# Mutating a minibinder against UPF0102 protein LEUCIP111803_00473

The target is UPF0102 protein LEUCIP111803_00473.

Target sequence: MNRTASPDRAPDPHRIDSARRQGPGHNRALGARGEALAAEYLEGIGYHLLARNWRSGRAGELDLIARDGDEIVAIEVKTRSGLQAGHPLEAITLAKARRLRRLLLDWAHAHHERGAALRIDAIGILLRPDRAPDIHHLQGIS

Starting binder sequence: MSAVEEVVRRVVERLGSLGLRFTESDARTLRRMLEESGLEEVLEALRAIRRVKKRNPRYRVFVFGIFLPPRAIEAIIEILEELLRSQ

Structure prediction before any mutation:
């Protein structure tokens, strides 16, 4: 049997505490796990990571920024723990892709990469208990 | 033979007959997905990807690193639907 049926990593690192009644802290931890997996995946296929969670002042945030060959790529990462809210990639809209491209242009100007070819990717990650992560990658959504 | 093995066999045959690239590594990845998630869950994920691709036809779609052009996505969906109907 190979690593699949019982991943050696686990479950929720914490039991329920009353201090965590707010709920949103769980969603932040899920997102952080998804971003880490996306980063590992991207490096595994030859991207070179340049930044994580970069903020353009009040304009917004880019989850991951990487170089893929001659292109600078911003990668939006959506992570879900189940399919009740739909597949994670269905949350990526054209309007969102256009906004991300504007932010990436800001990054490129601030980091002396004017004239670089820019691209937007999306990665959807589904994390379920006792299963390997599902990773889906849309390349060039903008 | 298991349902997972039958799906993988049919996918290899169908994509090969369509002239679409599908390597031994791709087949092993698909087998792992089906074993870990089950046929129904993989089918639902592919249906969602098909919907995303229809809305944005220029996207290049990779499922667990497997590049899947539209004809491949559709073929795998059809095979899964056929096998699930026969249960």
């Amino acid at each position: 049997m190979n690593r699949t049926a019982s991943p050696d990593r686990a479950p929720d690192p914490h039991r329920i505490d009353s201090a965590r009644r707010q709920g949103p802290g769980h969603n932040r931890a899920l997102g952080a796990r998804g971003e880490a997996l996306a980063a590992e995946y991207l490096e595994g296929i030859g991207y070179h990571l340049l930044a994580r969670n970069w903020r353009s002042g009040r304009a917004g945030e880019l989850d991951l920024i990487a170089r893929d060959g001659d292109e600078i790529v911003a990668i939006e990462v959506k992570t879900r723990s189940g399919l009740q809210a739909g597949h994670p990639l269905e949350a990526i809209t054209l309007a969102k892709a256009r906004r991300l491209r504007r932010l990436l242009l800001d990054w490129a100007h601030a980091h002396h990469e004017r004239g670089a070819a820019l691209r937007i990717d999306a990665i959807g990650i589904l994390l379920r208990p006792d299963r390997a992560p599902d990773i889906h990658h849309l390349q060039g959504i903008s | 033979m298991s349902a997972v093995e039958e799906v993988v066999r049919r996918v290899v045959e169908r994509l090969g007959s369509l002239g679409l690239r599908f390597t031994e590594s791709d087949a092993r990845t698909l087998r792992r997905m089906l074993e870990e998630s089950g046929l129904e869950e993989v089918l639902e994920a592919l249906r969602a990807i098909r919907r995303v691709k229809k809305r944005n036809p220029r996207y290049r779609v990779f499922v667990f690193g497997i590049f899947l052009p539209p004809r491949a996505i559709e073929a795998i969906i059809e095979i899964l639907e056929e096998l699930l109907r026969s249960q």

All structures and outcomes here are computed predictions, and none has been confirmed by experiment.

## 1. E44K

The starting design is the first template. Its Glu44, in helix 3, makes no consistent contact with the target. Reversing the charge leaves predicted binding about the same, so the template stays.

Lys44 rests against target Leu83. Elsewhere, binder Ile49 gains contact with target His87, while binder Glu41 loses its salt bridge to target Arg131. These changes may offset each other, or position 44 may simply matter little.

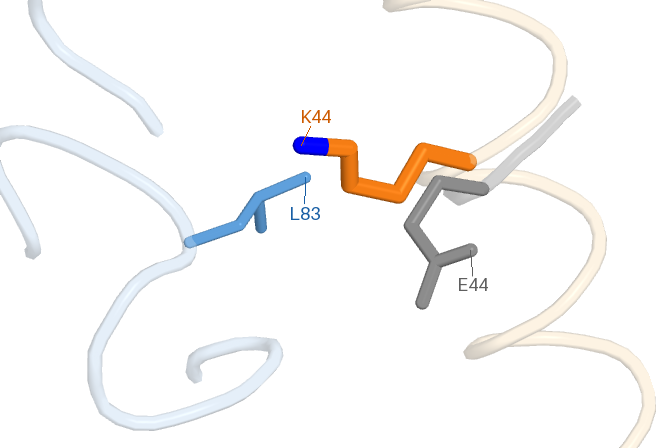
E44K beside target Leu83, with the old side chain in gray, the new one in orange and the target in blue. Only one of the repeated predictions is pictured each time, with dashes for its possible hydrogen bonds; only those that persist from model to model count as bonds in the text.

## 2. Y59Q

Binder Tyr59 lies in the loop before strand 1, against target Leu138 and Ile141. Glutamine here is predicted to destabilize the complex.

The mutant has no reliable pose from which to read new contacts. One plausible reason for the loss is that a fairly long, polar side chain is a poor partner for two aliphatic residues.

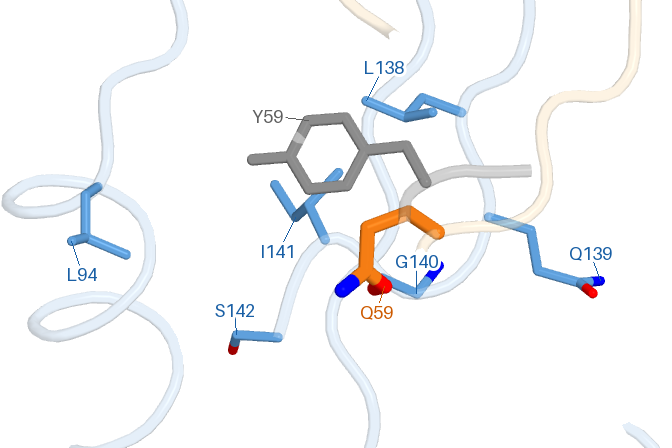
Y59Q with target Leu94 and the stretch from Leu138 to Ser142.

## 3. R60Y

Arg60, in the binder's strand 1, pairs backbone to backbone with target Gln139 and also hydrogen bonds to its side chain. With tyrosine in its place, computed binding goes down sharply.

The binding geometry becomes uncertain. Tyrosine could in principle make the same backbone bond, so the side chain is the likely cause: a rigid, neutral ring may not fit where flexible, charged arginine does.

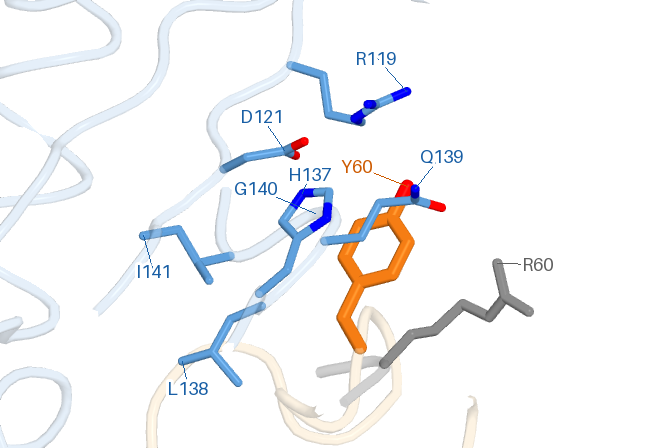
R60Y laid onto the template's pose, with target Arg119, Asp121 and His137 through Ile141.

## 4. S37Y

Binder Ser37, in helix 2, hydrogen bonds to target Arg128 and, through its backbone, to target Arg131. The tyrosine mutant is inferior by the score.

It cannot be placed on the target with confidence. Tyrosine keeps a hydroxyl but holds it much farther out on a stiff ring, which may prevent it from finding a polar partner here.

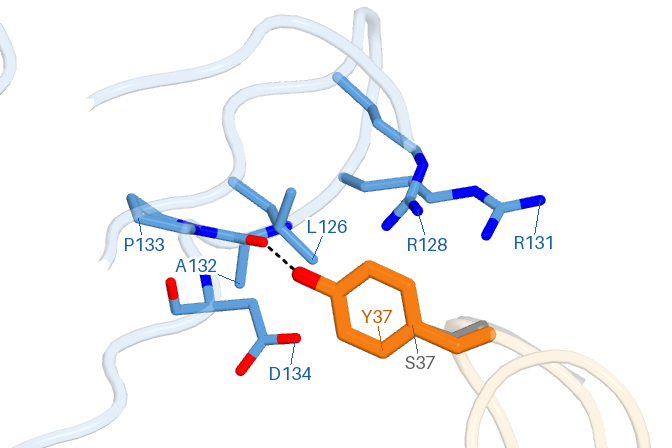
S37Y among target Leu126, Arg128 and Arg131 through Asp134.

## 5. E41K

Glu41, in binder helix 3, forms salt bridges with target Arg128 and Arg131, although it also sits near the like charge of target Asp134. Switching to lysine is expected to reduce affinity.

No dependable pose emerges, but electrostatics suggests a reason. Lysine would face two arginines with a positive charge of its own, and any attraction to Asp134 apparently fails to compensate.

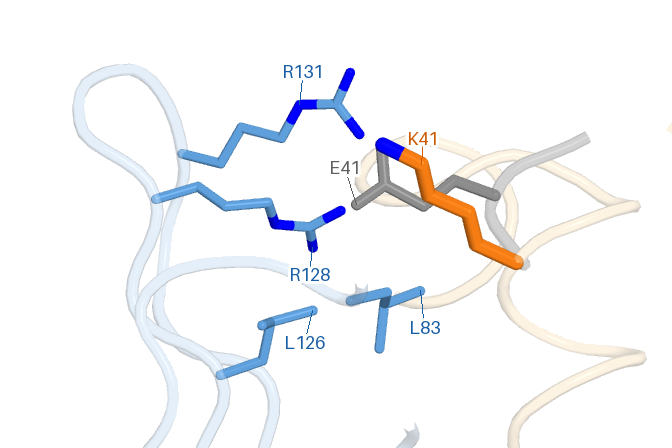
E41K with target Leu83, Leu126, Arg128 and Arg131.

## 6. A48S

Binder Ala48 sits in helix 3 with its methyl group against target His87. Serine adds only a hydroxyl, and the result is a predicted loss.

The new contacts are uncertain. A hydroxyl in a snug interface must give up water and may find no replacement hydrogen bond. Serine also favors helices less than alanine does.

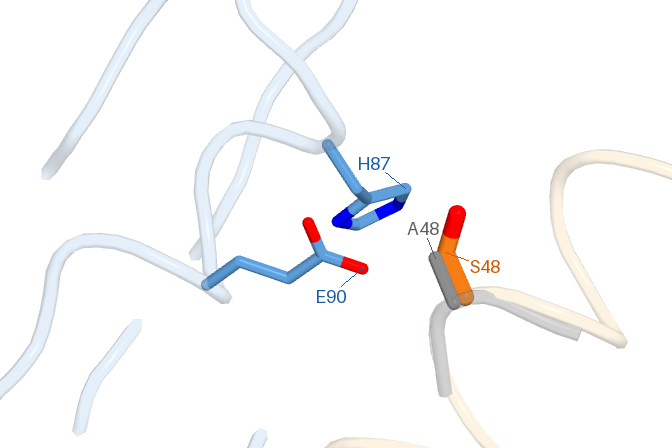
A48S next to target His87 and Glu90.

## 7. Y59F

This mutation removes the hydroxyl from binder Tyr59 and keeps the aromatic ring, at the loop position that touches target Leu138 and Ile141. Computed binding goes down.

There is no trustworthy pose to explain why. Since both glutamine and phenylalanine fall short of tyrosine, polarity alone seems not to govern this position, and a hydrophobic ring is not sufficient.

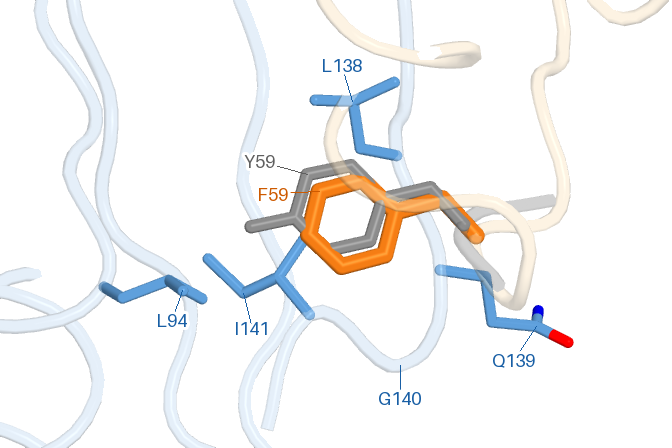
Y59F with target Leu94 and Leu138 through Ile141.

## 8. R58M

Arg58, in the same binder loop, only grazes target Gly140 and Ile141. Methionine, long but uncharged, is predicted to destabilize the complex.

The mutant's placement is unreliable, and the faint original contacts do not explain the loss. Arginine might help through the loop's shape or its solvation.

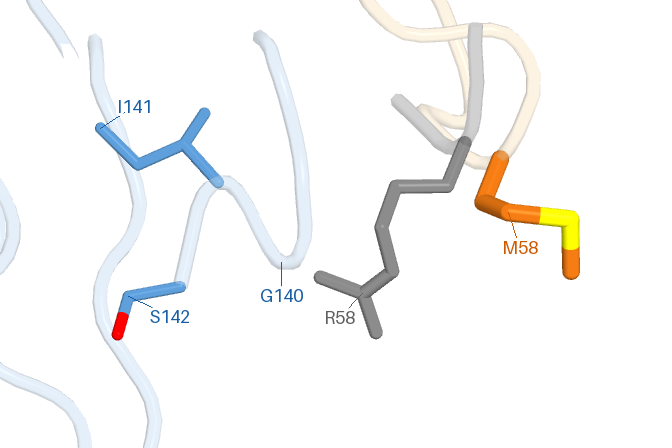
R58M near target Gly140, Ile141 and Ser142.

## 9. R32S+A45E

Binder Arg32, in helix 2, has no persistent target contact, and binder Ala45, in helix 3, just brushes target His87 and His136. Changing them to serine and glutamate gives a large predicted loss.

No clear binding mode remains. Glutamate may crowd the two histidines, or losing arginine may unsettle the binder itself. Neither mutation is tested alone, so the loss cannot be assigned to one.

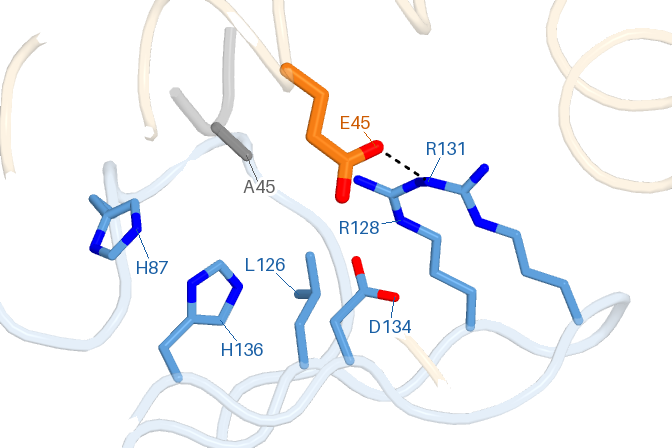
A45E with target His87, Leu126, Arg128, Arg131, Asp134 and His136.

## 10. Y59A

Here binder Tyr59, the loop residue lying against target Leu138 and Ile141, is cut back to a methyl group. The mutant is far superior by the score and becomes the template.

Ala59 still touches both residues, and binder Glu44 now meets target Leu83. These contacts hardly explain so large a gain. Taken with the glutamine and phenylalanine results, it suggests that space is limited: a small side chain may let the loop settle in a way the three larger ones do not. Poor results from conservative substitutions need not mean the original residue is the best choice.

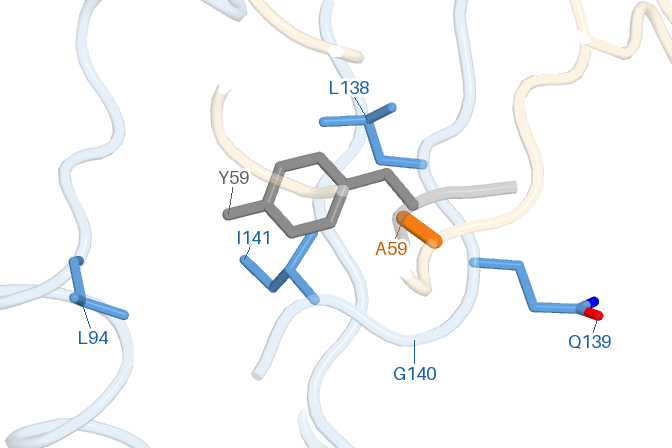
Y59A with target Leu94 and Leu138 through Ile141.

## 11. A48R

On the template carrying Y59A, arginine replaces binder Ala48, the helix 3 residue facing target His87. This is expected to reduce affinity greatly.

The mutant lacks a credible pose. Arginine is probably too bulky where the helix approaches the target so closely. Together with the serine result, this points to a need for a small, nonpolar side chain.

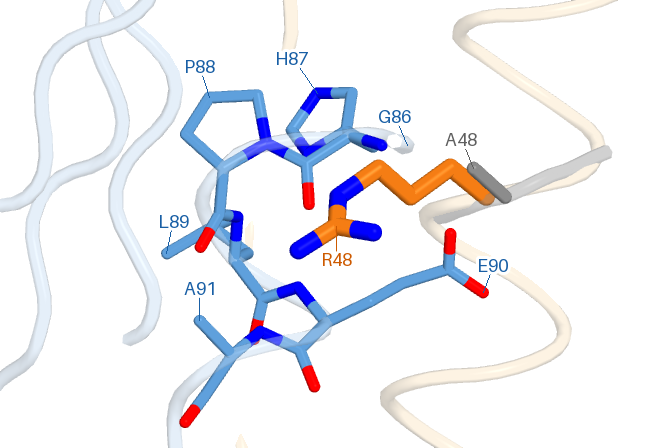
A48R laid onto the template's pose, with target Gly86 through Ala91.

## 12. E36Q+N56F

Binder Glu36, in helix 2, makes only glancing contact with target Arg131 and Ala132. Binder Asn56, in the loop after helix 3, touches target Ile141. The double mutation is predicted to stabilize the complex, and both changes join the template.

Gln36 lies against target Arg131 and Ala132. It hydrogen bonds to Arg131 through its own backbone, and also to the Ala132 backbone and to target Asp134. Phe56 reaches a hydrophobic patch of target Ile92, Leu94, Ala97 and Ile141. Nearby, binder Arg55 gains a hydrogen bond to the Ile92 backbone and contact with Leu94, while binder Ala59 loses touch with target Leu138.

Covering that patch with an aromatic ring is an appealing explanation, but this mutant alone cannot separate the two mutations.

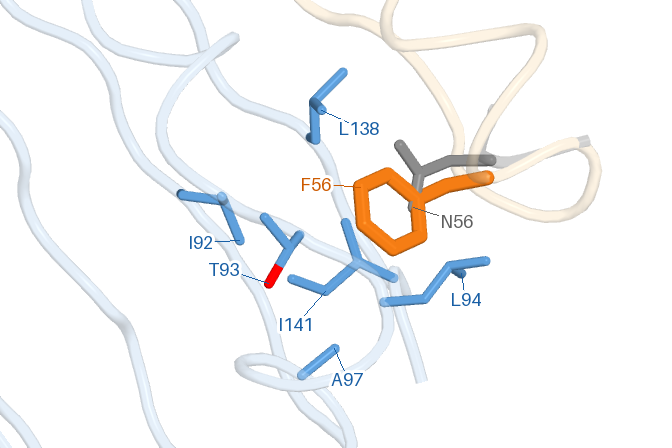
N56F with target Ile92, Thr93, Leu94, Ala97, Leu138 and Ile141.

## 13. V52K

In the current template, Val52 of helix 3 nestles against target Leu89, Glu90 and Leu138. Lysine at this position brings a predicted loss, so valine stays.

Lys52 keeps those contacts and adds hydrogen bonds to the backbone of target Glu90 and Ile92. However, binder Arg55 loses its bonds to the backbone of those same residues, and binder Phe56 loses contact with target Ala97. Lysine seems to displace a neighbor while bringing charge into a largely hydrophobic spot. New hydrogen bonds have to be weighed against the ones they replace.

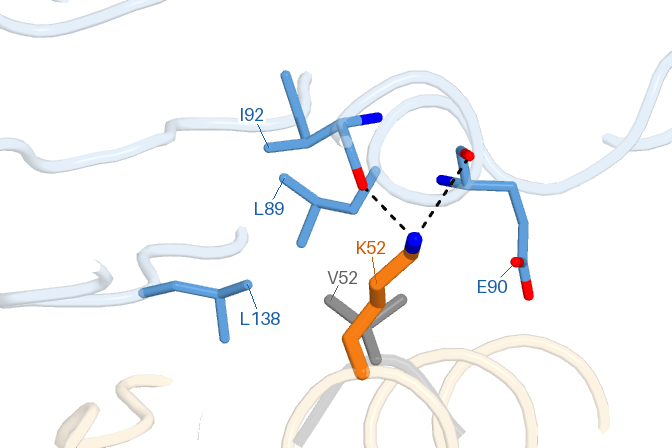
V52K with target Leu89, Glu90, Ile92 and Leu138.

## 14. Q36E

Binder Gln36, which contacts target Arg131, Ala132 and Asp134 from helix 2, reverts to glutamate while Phe56 remains. Computed binding is essentially unchanged, and the template keeps Gln36.

Glu36 loses the hydrogen bonds and only skims Arg131 and Ala132, so those bonds appear to be worth little, perhaps because water competes for them. The reversion also isolates N56F, which evidently supplies most or all of the double mutant's predicted gain.

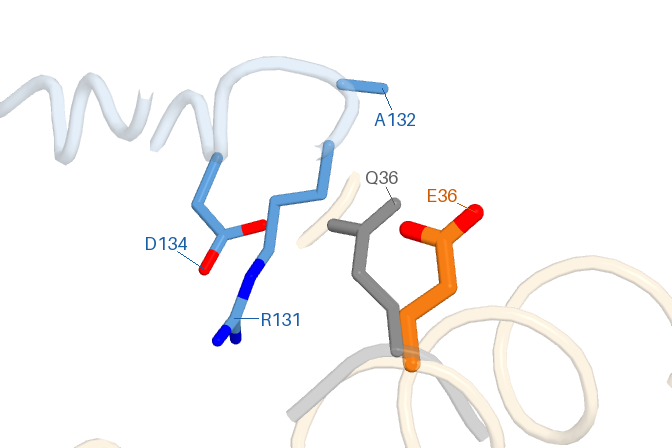
Q36E beside target Arg131, Ala132 and Asp134.

## 15. E44S

Glu44, in binder helix 3, leans on target Leu83 in this template. Shortening it to serine makes no appreciable difference by the score, and glutamate is retained.

Ser44 scarcely reaches Leu83. Since lysine is also neutral in the starting design, neither charge nor length seems important at this position.

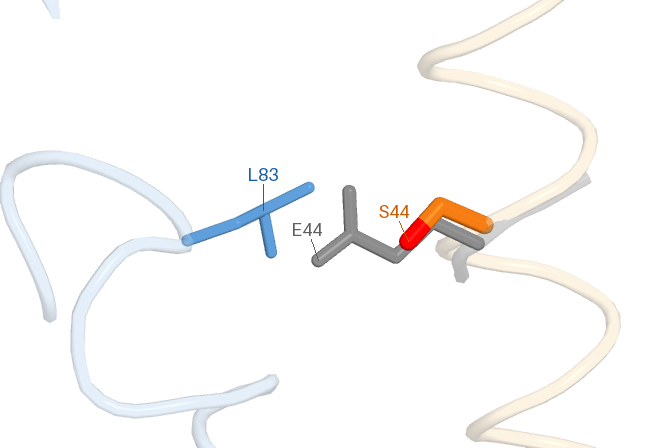
E44S next to target Leu83.

## 16. F64N

Binder Phe64, in the loop just after strand 1, rests on target Asp134 and shares a backbone hydrogen bond with target Ile135. Asparagine is expected to enhance affinity, and this mutant becomes the template.

Asn64 preserves the backbone pairing and adds hydrogen bonds to Asp134 and to the Ile135 backbone. An amide probably suits a carboxylate and an exposed strand edge better than a nonpolar ring does. This is the reverse of the swap at binder position 56, where the facing surface is hydrophobic.

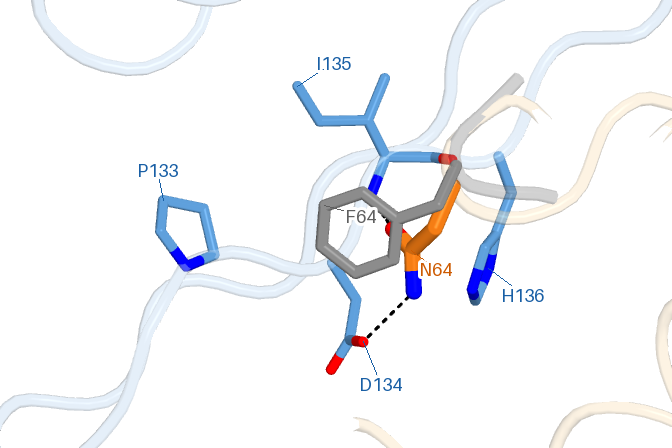
F64N with target Pro133, Asp134, Ile135 and His136.

## 17. S37R

Binder Ser37, in helix 2, hydrogen bonds to target Arg131 in this template. With arginine there, predicted binding holds about level, so serine stays.

Arg37 forms a salt bridge with target Asp134 but comes close to the positive charge of target Arg128. Binder Glu41 loses its salt bridge to Arg131, and binder Gln36 loses both its packing against Arg131 and its bond to the target's Ala132 backbone. Gains and costs appear to cancel. Unlike tyrosine, arginine may be flexible enough to find a compensating partner.

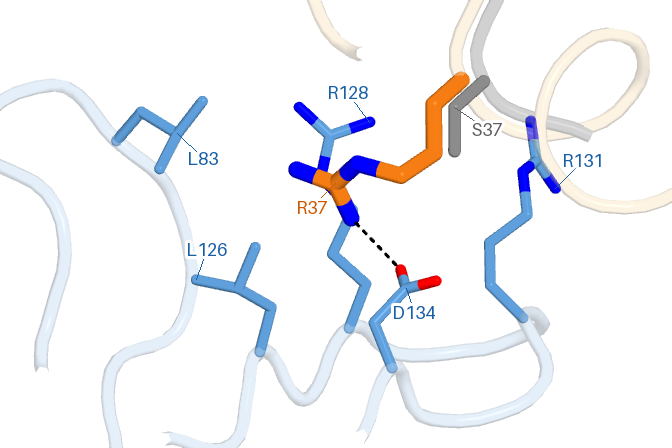
S37R with target Leu83, Leu126, Arg128, Arg131 and Asp134.

## What the predictions favor

The best design overall is mutant 16, which carries E36Q+N56F+Y59A+F64N. It is far superior to the start by the score, and its interface is predicted with confidence.

Final sequence: MSAVEEVVRRVVERLGSLGLRFTESDARTLRRMLEQSGLEEVLEALRAIRRVKKRFPRARVFVNGIFLPPRAIEAIIEILEELLRSQ

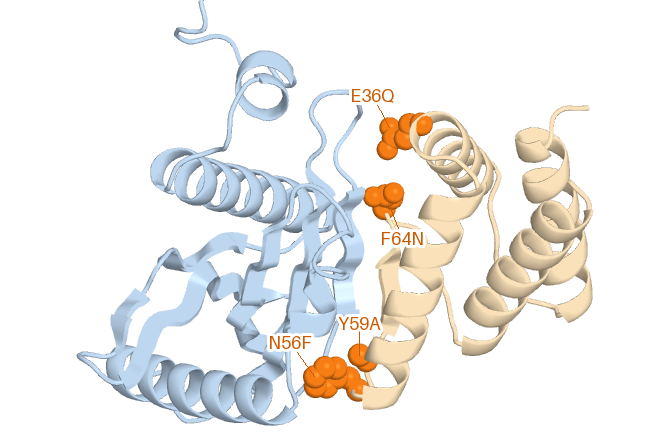
The whole final complex, with the target in pale blue, the binder in pale orange and the side chains that differ from the start as orange spheres.

The predictions favor a binder whose residues 60 to 64 run along the target's strand, with Arg60, Phe62 and Asn64 making backbone bonds to target Gln139, His137 and Ile135, respectively. Between them, binder Val61 and Val63 cover target Leu138 and His136. Binder position 64 does better with an amide that can bond to target Asp134 than with a ring.

In the preceding binder loop, the preference is for a large hydrophobic residue at 56, covering target Ile92, Leu94, Ala97 and Ile141, and a small one at 59. Along binder helix 3, the favored residues are an acid at 41 for target Arg128 and Arg131, alanine at 48 against target His87, and nonpolar valine at 52. Binder Arg51 adds a salt bridge to target Glu90 and binder Arg55 bonds to the nearby target backbone, though neither is tested by mutation.

Binder positions 36 and 44 tolerate the alternatives tried, and 37 accepts serine or arginine. The predictions argue against lysine at 41 or 52, a polar or bulky residue at 48, tyrosine at 37 or 60, methionine at 58, glutamine or an aromatic ring at 59, and the combination R32S+A45E.